The site on 6,7-dimethyl-8-ribityllumazine synthase posed a mixed chemical problem: helices rich in acidic residues lay beside exposed aromatic rings and glycine-containing loops with accessible backbone. A 90-residue minibinder had to accommodate charge, nonpolar surface and peptide groups together. All structures and binding outcomes here were computed, and none was measured in an assay.

Target sequence: MTGIKTIEGMMTPNDGRYAIVVTRWNAYVVESLVEGAIDSLKRHGVKEDQLTIIRCPGAFELPLVVKKVAASGKYDAIIALGAVIRGGTPHFEFVAGECTKGMSSVMMEKEIPVSFGVLTVDTIEQAIERAGTKMGNKGEEAALAAFEMVSLLKNLES

Starting binder sequence: MARRRGRRKLTEAEVDSLSDEQDLGDYYYESPNGEFYAFLINVAGRIRAIILPADYKDEDVQQDPTGVEIGIRYVDLSEFKKIMREAVAQ

In silico complex, binder last:
Amino acid sequence: MTGIKTIEGMMTPNDGRYAIVVTRWNAYVVESLVEGAIDSLKRHGVKEDQLTIIRCPGAFELPLVVKKVAASGKYDAIIALGAVIRGGTPHFEFVAGECTKGMSSVMMEKEIPVSFGVLTVDTIEQAIERAGTKMGNKGEEAALAAFEMVSLLKNLES
Amino acid sequence: MARRRGRRKLTEAEVDSLSDEQDLGDYYYESPNGEFYAFLINVAGRIRAIILPADYKDEDVQQDPTGVEIGIRYVDLSEFKKIMREAVAQ
């Protein structure tokens, strides 16, 4: 659209500091999300010293860890990675719902991007489909969303 | 070649001939000794294998969240080929 001012995030290298907060549950799937996230950021010029990995037990604990990480003031965005699989997770609906609501609340309260790379699926096979195969890699998607948001928020301040 | 769960099922010879980045795809493998099966996926431009015991059920991780005790593994292609060759030799 000619003549209309557009403010957007840039996919060029930036000096953003990223916290990758990762669950231990379903580690065999979650590790592919971590690799995808790190690879995508590095391909966009993010250096290893801009990244911090923080590990926690499960998706139920993610909102608290994310809140503490956000409150530290050390990071420009948080990339939450995990997997909640219905067949392997007691009280699945509660765990998945509280994880999402809690992280959304932190993002709004702290005004920091919190990207959702948490798989919520019925089976391990469905999780694998979103972990680097035909359906893409959810970790890559979450990392790139965080990367774009860091740039966008900076541009909104200019 | 047989297909399983939307993935091409590979023979031992086909797995042995795979190379990272040249043979990226969505594959499935069952060990001939009946002990495990595996999904081969693409991560960061390389093949990775997720290995599950043949009797795996999603409920098993309720008592073993990391999957380590029940024998789930995430490995690169080179390591997967080694695991496959050991299983074939038994």
């Amino acid at each position: 659209m000619t003549g209309i001012k557009t403010i957007e995030g840039m996919m060029t290298p930036n000096d953003g500091r990223y916290a990758i907060v990762v669950t231990r549950w379903n580690a065999y799937v979650v590790e592919s999300l971590v690799e995808g996230a790190i690879d995508s950021l590095k391909r966009h010029g993010v250096k290893e010293d801009q990244l911090t990995i923080i590990r926690c037990p499960g998706a139920f604990e993610l909102p608290l860890v994310v809140k503490k990480v956000a409150a530290s003031g050390k990071y420009d965005a948080i990339i939450a990675l995990g997997a909640v699989i219905r067949g392997g997770t007691p009280h699945f609906e509660f765990v998945a719902g509280e994880c999402t609501k809690g992280m959304s609340s932190v993002m709004m309260e702290k005004e920091i991007p919190v990207s959702f790379g948490v798989l919520t699926v019925d089976t391990i096979e469905q999780a694998i489909e979103r972990a680097g195969t035909k359906m893409g890699n959810k970790g890559e998607e979450a990392a790139l969303a965080a990367f774009e948001m860091v740039s966008l928020l900076k541009n909104l301040e200019s | 070649m047989a297909r399983r769960r939307g993935r091409r099922k590979l023979t031992e010879a086909e797995v042995d001939s795979l190379s990272d980045e040249q043979d990226l795809g969505d594959y499935y493998y069952e060990s001939p000794n009946g002990e495990f099966y595996a999904f081969l996926i693409n991560v960061a431009g390389r093949i990775r294998a997720i290995i599950l015991p043949a009797d795996y059920k999603d409920e098993d991780v309720q008592q073993d969240p990391t999957g380590v005790e029940i024998g789930i593994r995430y490995v690169d292609l080179s390591e997967f080929k080694k695991i496959m060759r050991e299983a074939v030799a038994q």

Every substitution was made in the binder, and the residues named as its contacts belong to the target. The starting design served as the running best at the outset.

Trial 1 was Val61Thr/Pro65Trp. Val61, in the binder's second helix, touched Tyr28 and Gly88, while loop residue Pro65 rested on Trp25 and made a backbone hydrogen bond with Asn26. The prediction was no change in binding. Thr61 kept only Tyr28, and Trp65 kept both partners, perhaps because a backbone bond can survive a very different side chain.

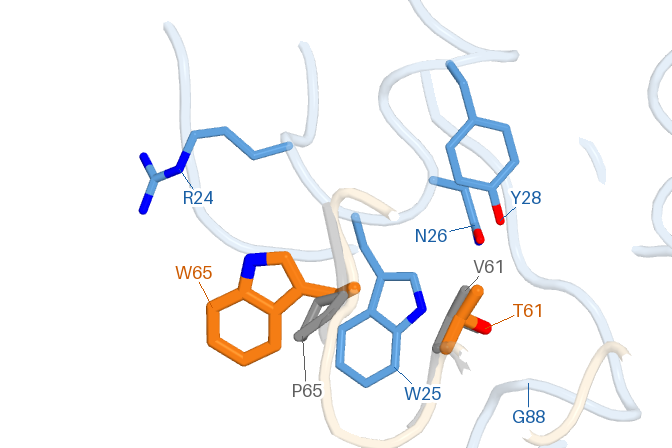
Val61Thr/Pro65Trp near target Trp25, Asn26, Tyr28 and Gly88, with old side chains gray, new ones orange and target residues blue. Each close-up shows one of several predicted models, with close polar atoms joined by dashes; the discussion ignores those that don't recur across predictions.

Trial 2 was Asp58Asn/Tyr74Met. Asp58, in the second helix, touched Gly87 and hydrogen-bonded to the Ile124 backbone. Tyr74, on the fourth strand, lay against Tyr28, Glu31, Ser32 and Glu35, hydrogen-bonding to the last. The variant's predicted grip was looser than before. Asn58 bonded to the Arg86 and Asp122 backbones instead, while Met74 only grazed the helix. Losing tyrosine's broad ring and hydroxyl was a plausible cost.

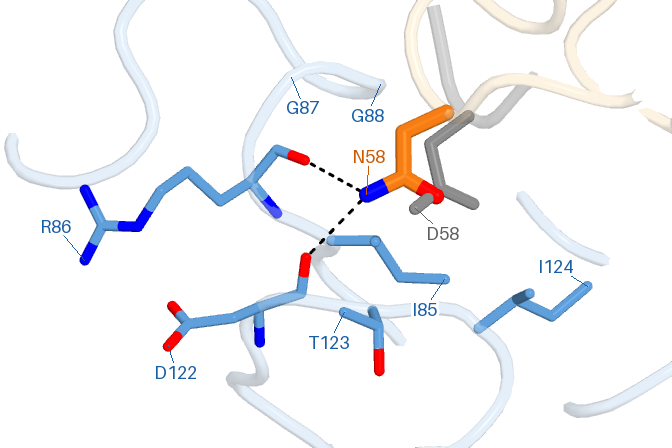
Asp58Asn beside target Arg86, Gly87, Asp122 and Ile124.

Trial 3, Asp58Thr/Ile72Leu, changed the same aspartate by Gly87 and Ile124, along with a loop isoleucine touching Tyr28. In simulations, the variant was predicted to bind more favorably, and it became the running best. Thr58 kept Gly87 without the hydrogen bond, and Leu72 kept Tyr28. The contacts did not explain the gain, though removing a negative charge near an acidic surface or refitting the side chain against Tyr28 could have helped.

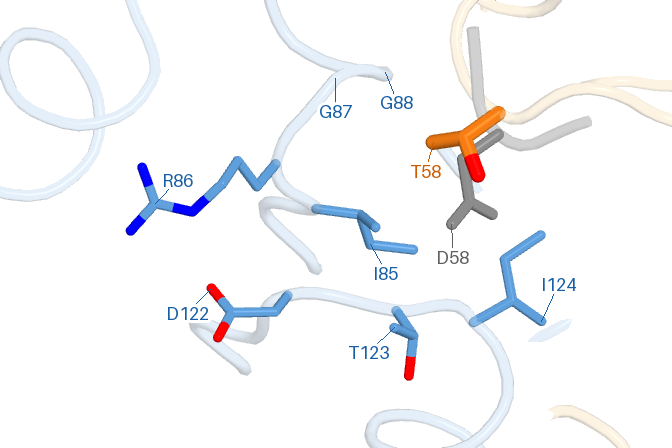
Asp58Thr beside target Gly87, Asp122 and Ile124.

Trial 4 was Ile50Leu/Tyr74Leu. Ile50, on the third strand, contacted Val29 and Ile128, and Tyr74 lay along Tyr28, Glu31 and Ser32, bonded to Glu35. The modelled effect on binding was strongly detrimental. Leu50 traded Val29 for Tyr28, and Leu74 retained only Ser32. Leucine cannot supply the Glu35 hydrogen bond, and it may also have fitted the hydrophobic patch less well than the β-branched Ile50.

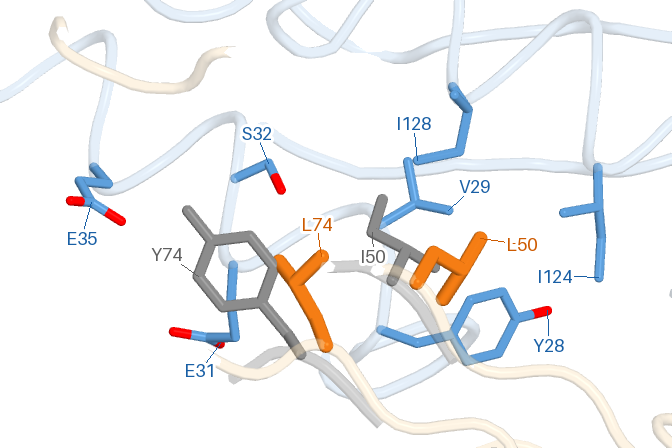
Ile50Leu/Tyr74Leu near target Tyr28, Val29, Ser32, Glu35 and Ile128.

Trial 5, Thr58Asp/Tyr74Leu, replaced the threonine against Gly87 and the tyrosine bonded to Glu35. Engagement with the target was predicted to be impaired. Asp58 merely skimmed Asp122, Thr123 and Ile124, while Leu74 kept Tyr28, Glu31 and Ser32 without the hydrogen bond. The restored charge and the missing hydroxyl were both suspects.

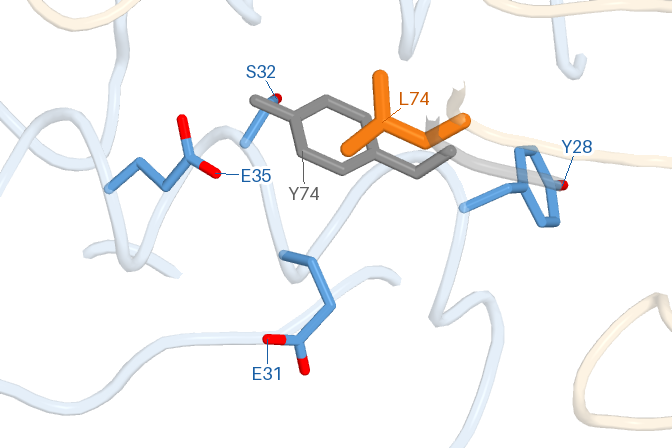
Tyr74Leu against target Tyr28, Glu31, Ser32 and Glu35.

Trial 6 was Ala2Tyr/Thr66Ile. Ala2, near the binder's N terminus, had no lasting contact, and loop residue Thr66 touched Arg24. The pair tended to worsen computed binding. Tyr2 only brushed Thr123, and Ile66 hovered by Arg24, Ala27 and Tyr28. Both added nonpolar surface that apparently found nowhere to settle.

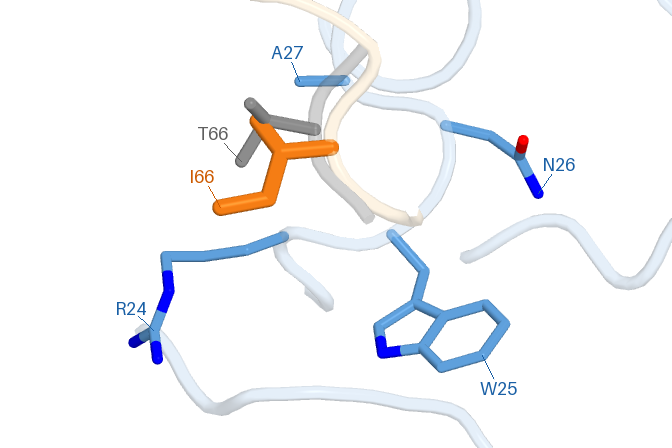
Thr66Ile near target Arg24 and Ala27.

Trial 7 was Arg48Gly/Pro65Met. Arg48, on the third strand, formed a salt bridge with Glu35, and Pro65 met Trp25 and Asn26. The result was predicted to be a far worse binder. The complex could not be modelled reliably, so new contacts were unknown. Glycine removed the charge and could have destabilized the strand. Since position 65 had tolerated tryptophan, Arg48Gly seemed the likelier cause, though it was not isolated.

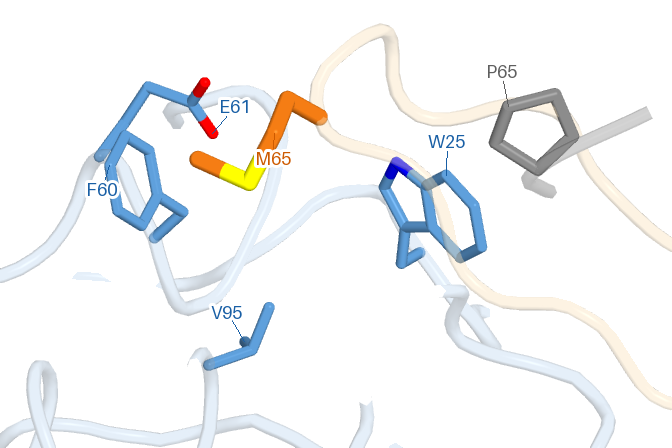
Pro65Met, with the variant laid onto the earlier design's pose, near target Trp25, Phe60, Glu61 and Val95.

Trial 8 was Ile41Val/Thr66Asn. Ile41, on the second strand, touched Gly132, and Thr66 touched Arg24. The variant's modelled grip was about as tight as before. Val41 still reached Gly132, whereas Asn66 made only glancing contact with Arg24 and its neighbors. A smaller hydrophobic side chain seemed sufficient at 41.

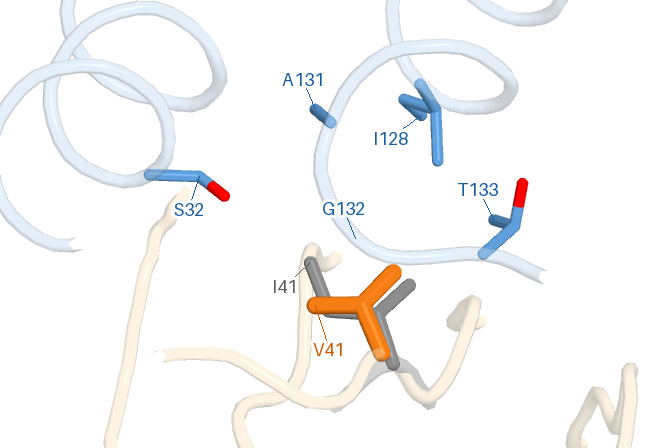
Ile41Val near target Ile128, Gly132 and Thr133.

Trial 9 was Ala44Ser/Pro65Ala. Ala44, in a loop, sat against Glu35 and Asp39, and Pro65 against Trp25 and Asn26. In simulations, the variant was predicted to bind less favorably than the running best. Ser44 kept only Asp39, and the binder's Val43 lost Ser32, while Ala65 preserved the proline's contacts. The hydroxyl may have disturbed a close fit, although a looser loop at 65 could not be excluded.

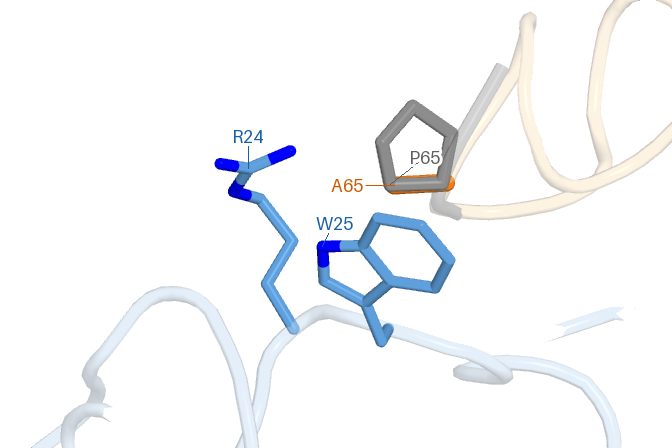
Pro65Ala beside target Arg24 and Trp25.

Trial 10 was Ile41Gln/Gln62His. Ile41 touched Gly132, while Gln62, in the second helix, hydrogen-bonded to the Gly87 backbone and lay over Gly88 and Pro90. The computed effect was detrimental. His62 reproduced those contacts and Gln41 bonded to the Ile128 backbone, but the binder's Asn42 lost its backbone bond with Gly132. A polar residue at 41 may have pulled the strand out of place.

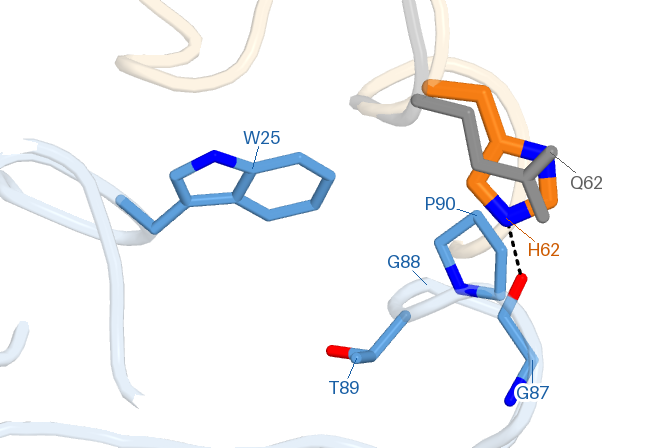
Gln62His against target Gly87, Gly88 and Pro90.

Trial 11, Ile41Thr/Gln62Asp, again replaced the residues facing Gly132 and the Gly87 loop. Predicted engagement was impaired. Thr41 kept Gly132 and hydrogen-bonded to Thr133, yet the backbone bond from the binder's Asn42 vanished again. Asp62, shorter and unable to donate a hydrogen bond when ionized, scarcely reached the loop. The new bonds apparently did not repay these losses.

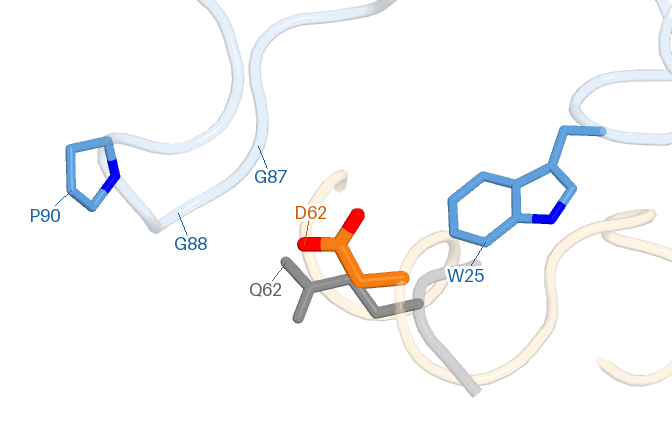
Gln62Asp near target Trp25, Gly87, Gly88 and Pro90.

Trial 12, Thr66Ala/Tyr74Asn, removed the threonine against Arg24 and the tyrosine spanning Tyr28 to Glu35. The pair tended to leave modelled binding alone. Ala66 made only faint contacts, while Asn74 touched Tyr28 and hydrogen-bonded to its backbone and to Ser32. The binder's Arg48 lost its salt bridge with Glu35, and its Arg7 gained one with Glu129. Position 74 thus seemed to need a hydrogen-bonding group more than a ring, and the new salt bridge may have offset the lost one.

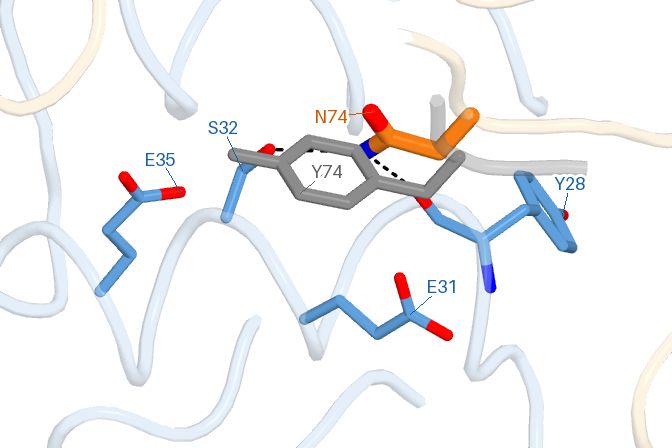
Tyr74Asn against target Tyr28, Ser32 and Glu35.

Trial 13 was Ala44Ser/Gln62Gly, changing the alanine by Glu35 and Asp39 and the glutamine bonded to Gly87. This gave a worse binder in the prediction. Ser44 kept Asp39 and bonded to the Glu35 backbone, but the binder's Val43 again lost Ser32. Gly62 had only fleeting contact with Trp25 and Gly88. Glycine gave up the side-chain bond and may have weakened the helix, so serine's share of the loss remained unclear.

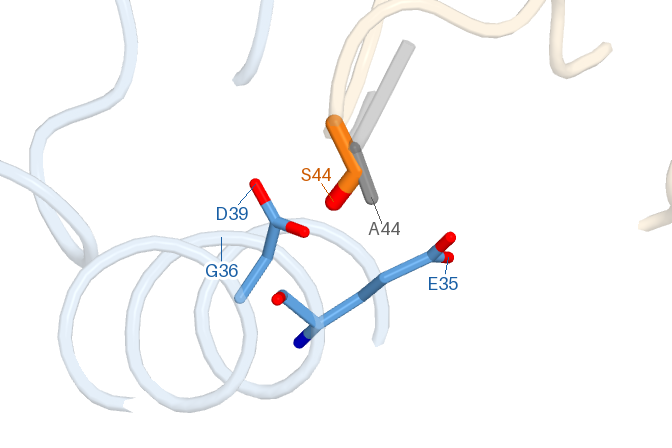
Ala44Ser beside target Glu35, Gly36 and Asp39.

Trial 14 was Ile41Leu/Lys82Glu. Ile41 touched Gly132, and Lys82, in the third helix, had no persistent partner. The variant's predicted grip was tighter than before, and it became the running best. Leu41 stayed on Gly132, Glu82 remained out of contact, and the binder's Val43 lost Ser32, so that loss was not decisive by itself. The contacts left the gain unexplained, and neither substitution could be credited alone.

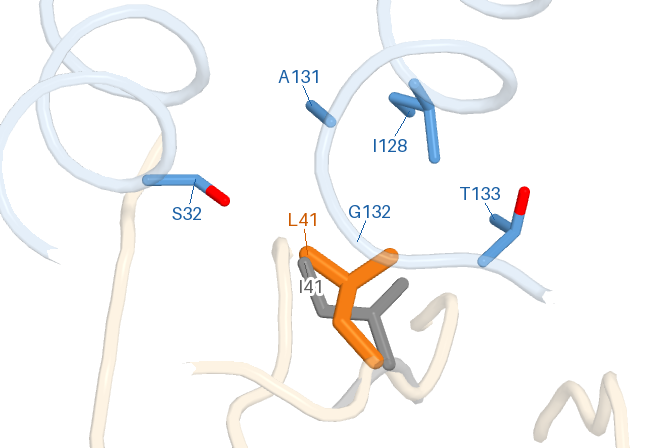
Ile41Leu near target Ile128, Gly132 and Thr133.

Trial 15 was Arg8Lys/Val43Thr. Loop residue Arg8 had no stable contact, and Val43, on the second strand, touched Glu35. In simulations, the variant was predicted to bind about as favorably as the running best. Lys8 stayed free, while Thr43 kept Glu35 and hydrogen-bonded to Ser32. That bond may only have repaid the cost of removing water from the hydroxyl.

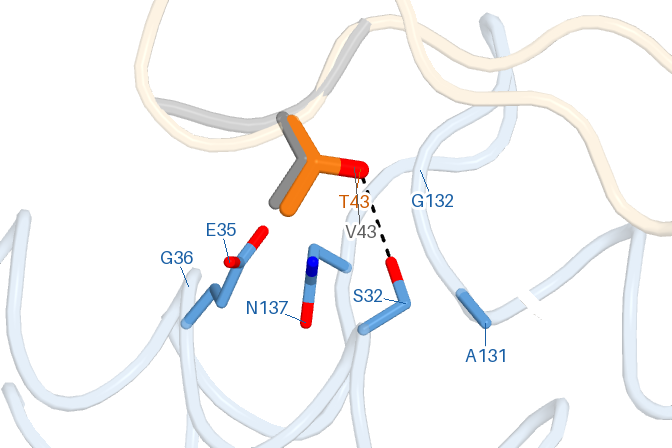
Val43Thr beside target Ser32 and Glu35.

Trial 16 was Gly25Ser/Thr66Asp. Loop residue Gly25 grazed Lys134, and Thr66 touched Arg24. The computed effect was essentially neutral. Ser25 contacted Thr133, Asp66 formed a salt bridge with Arg24, and the binder's Asp26 exchanged its bond to the Lys134 backbone for a salt bridge with that lysine. Such charge pairs probably gained little in competition with water.

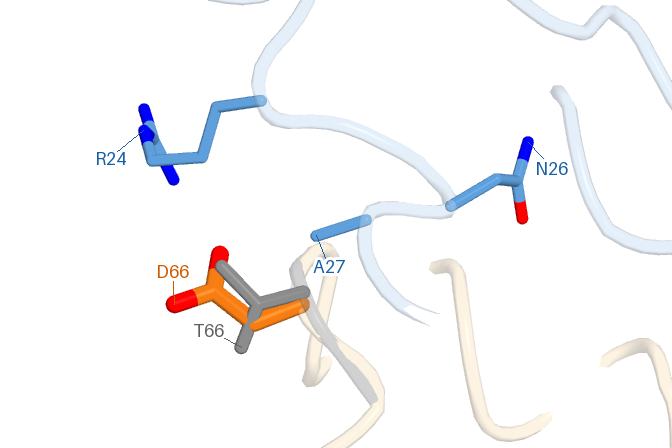
Thr66Asp near target Arg24, Asn26 and Ala27.

The best design overall came from trial 14 and carried Ile41Leu/Asp58Thr/Ile72Leu/Lys82Glu. It was predicted to bind better than the starting design, with a confidently modelled interface.

Final binder sequence: MARRRGRRKLTEAEVDSLSDEQDLGDYYYESPNGEFYAFLLNVAGRIRAIILPADYKTEDVQQDPTGVEIGLRYVDLSEFKEIMREAVAQ

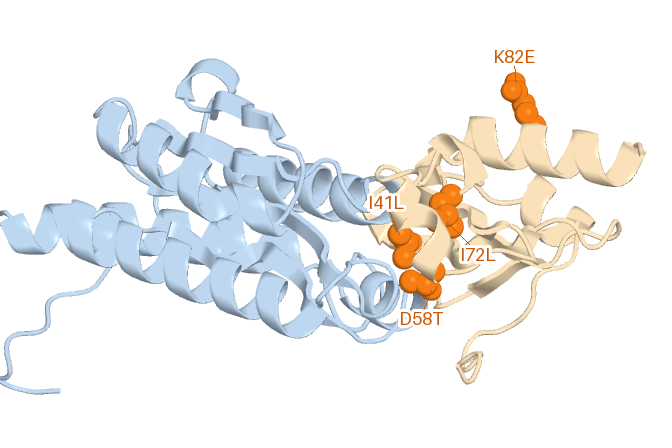
The final complex, with the target pale blue, the binder pale orange and side chains that differ from the start as orange spheres.

The predictions favored hydrophobic binder residues at Phe39, Ile50 and Leu72, covering the target's Tyr28, Val29 and Ile128. They also favored an aliphatic residue at binder position 41, beside the backbone bond from Asn42 to the target's Gly132. Along the target's acidic helix, the preferred binder residues were a small Ala44, a positive Arg48 and a hydrogen-bonding side chain at 74, either tyrosine or asparagine. The target's Gly87 loop was best served by a neutral Thr58 and a hydrogen-bond donor with the reach of Gln62.

Because substitutions came in pairs, these preferences remained inferences. The predictions argued against polar residues at binder position 41, serine at 44, glycine at 48, short side chains at 62 and purely nonpolar ones at 74. Positions 43 and 66 tolerated polar alternatives, but an extra hydrogen bond or salt bridge there brought no predicted gain.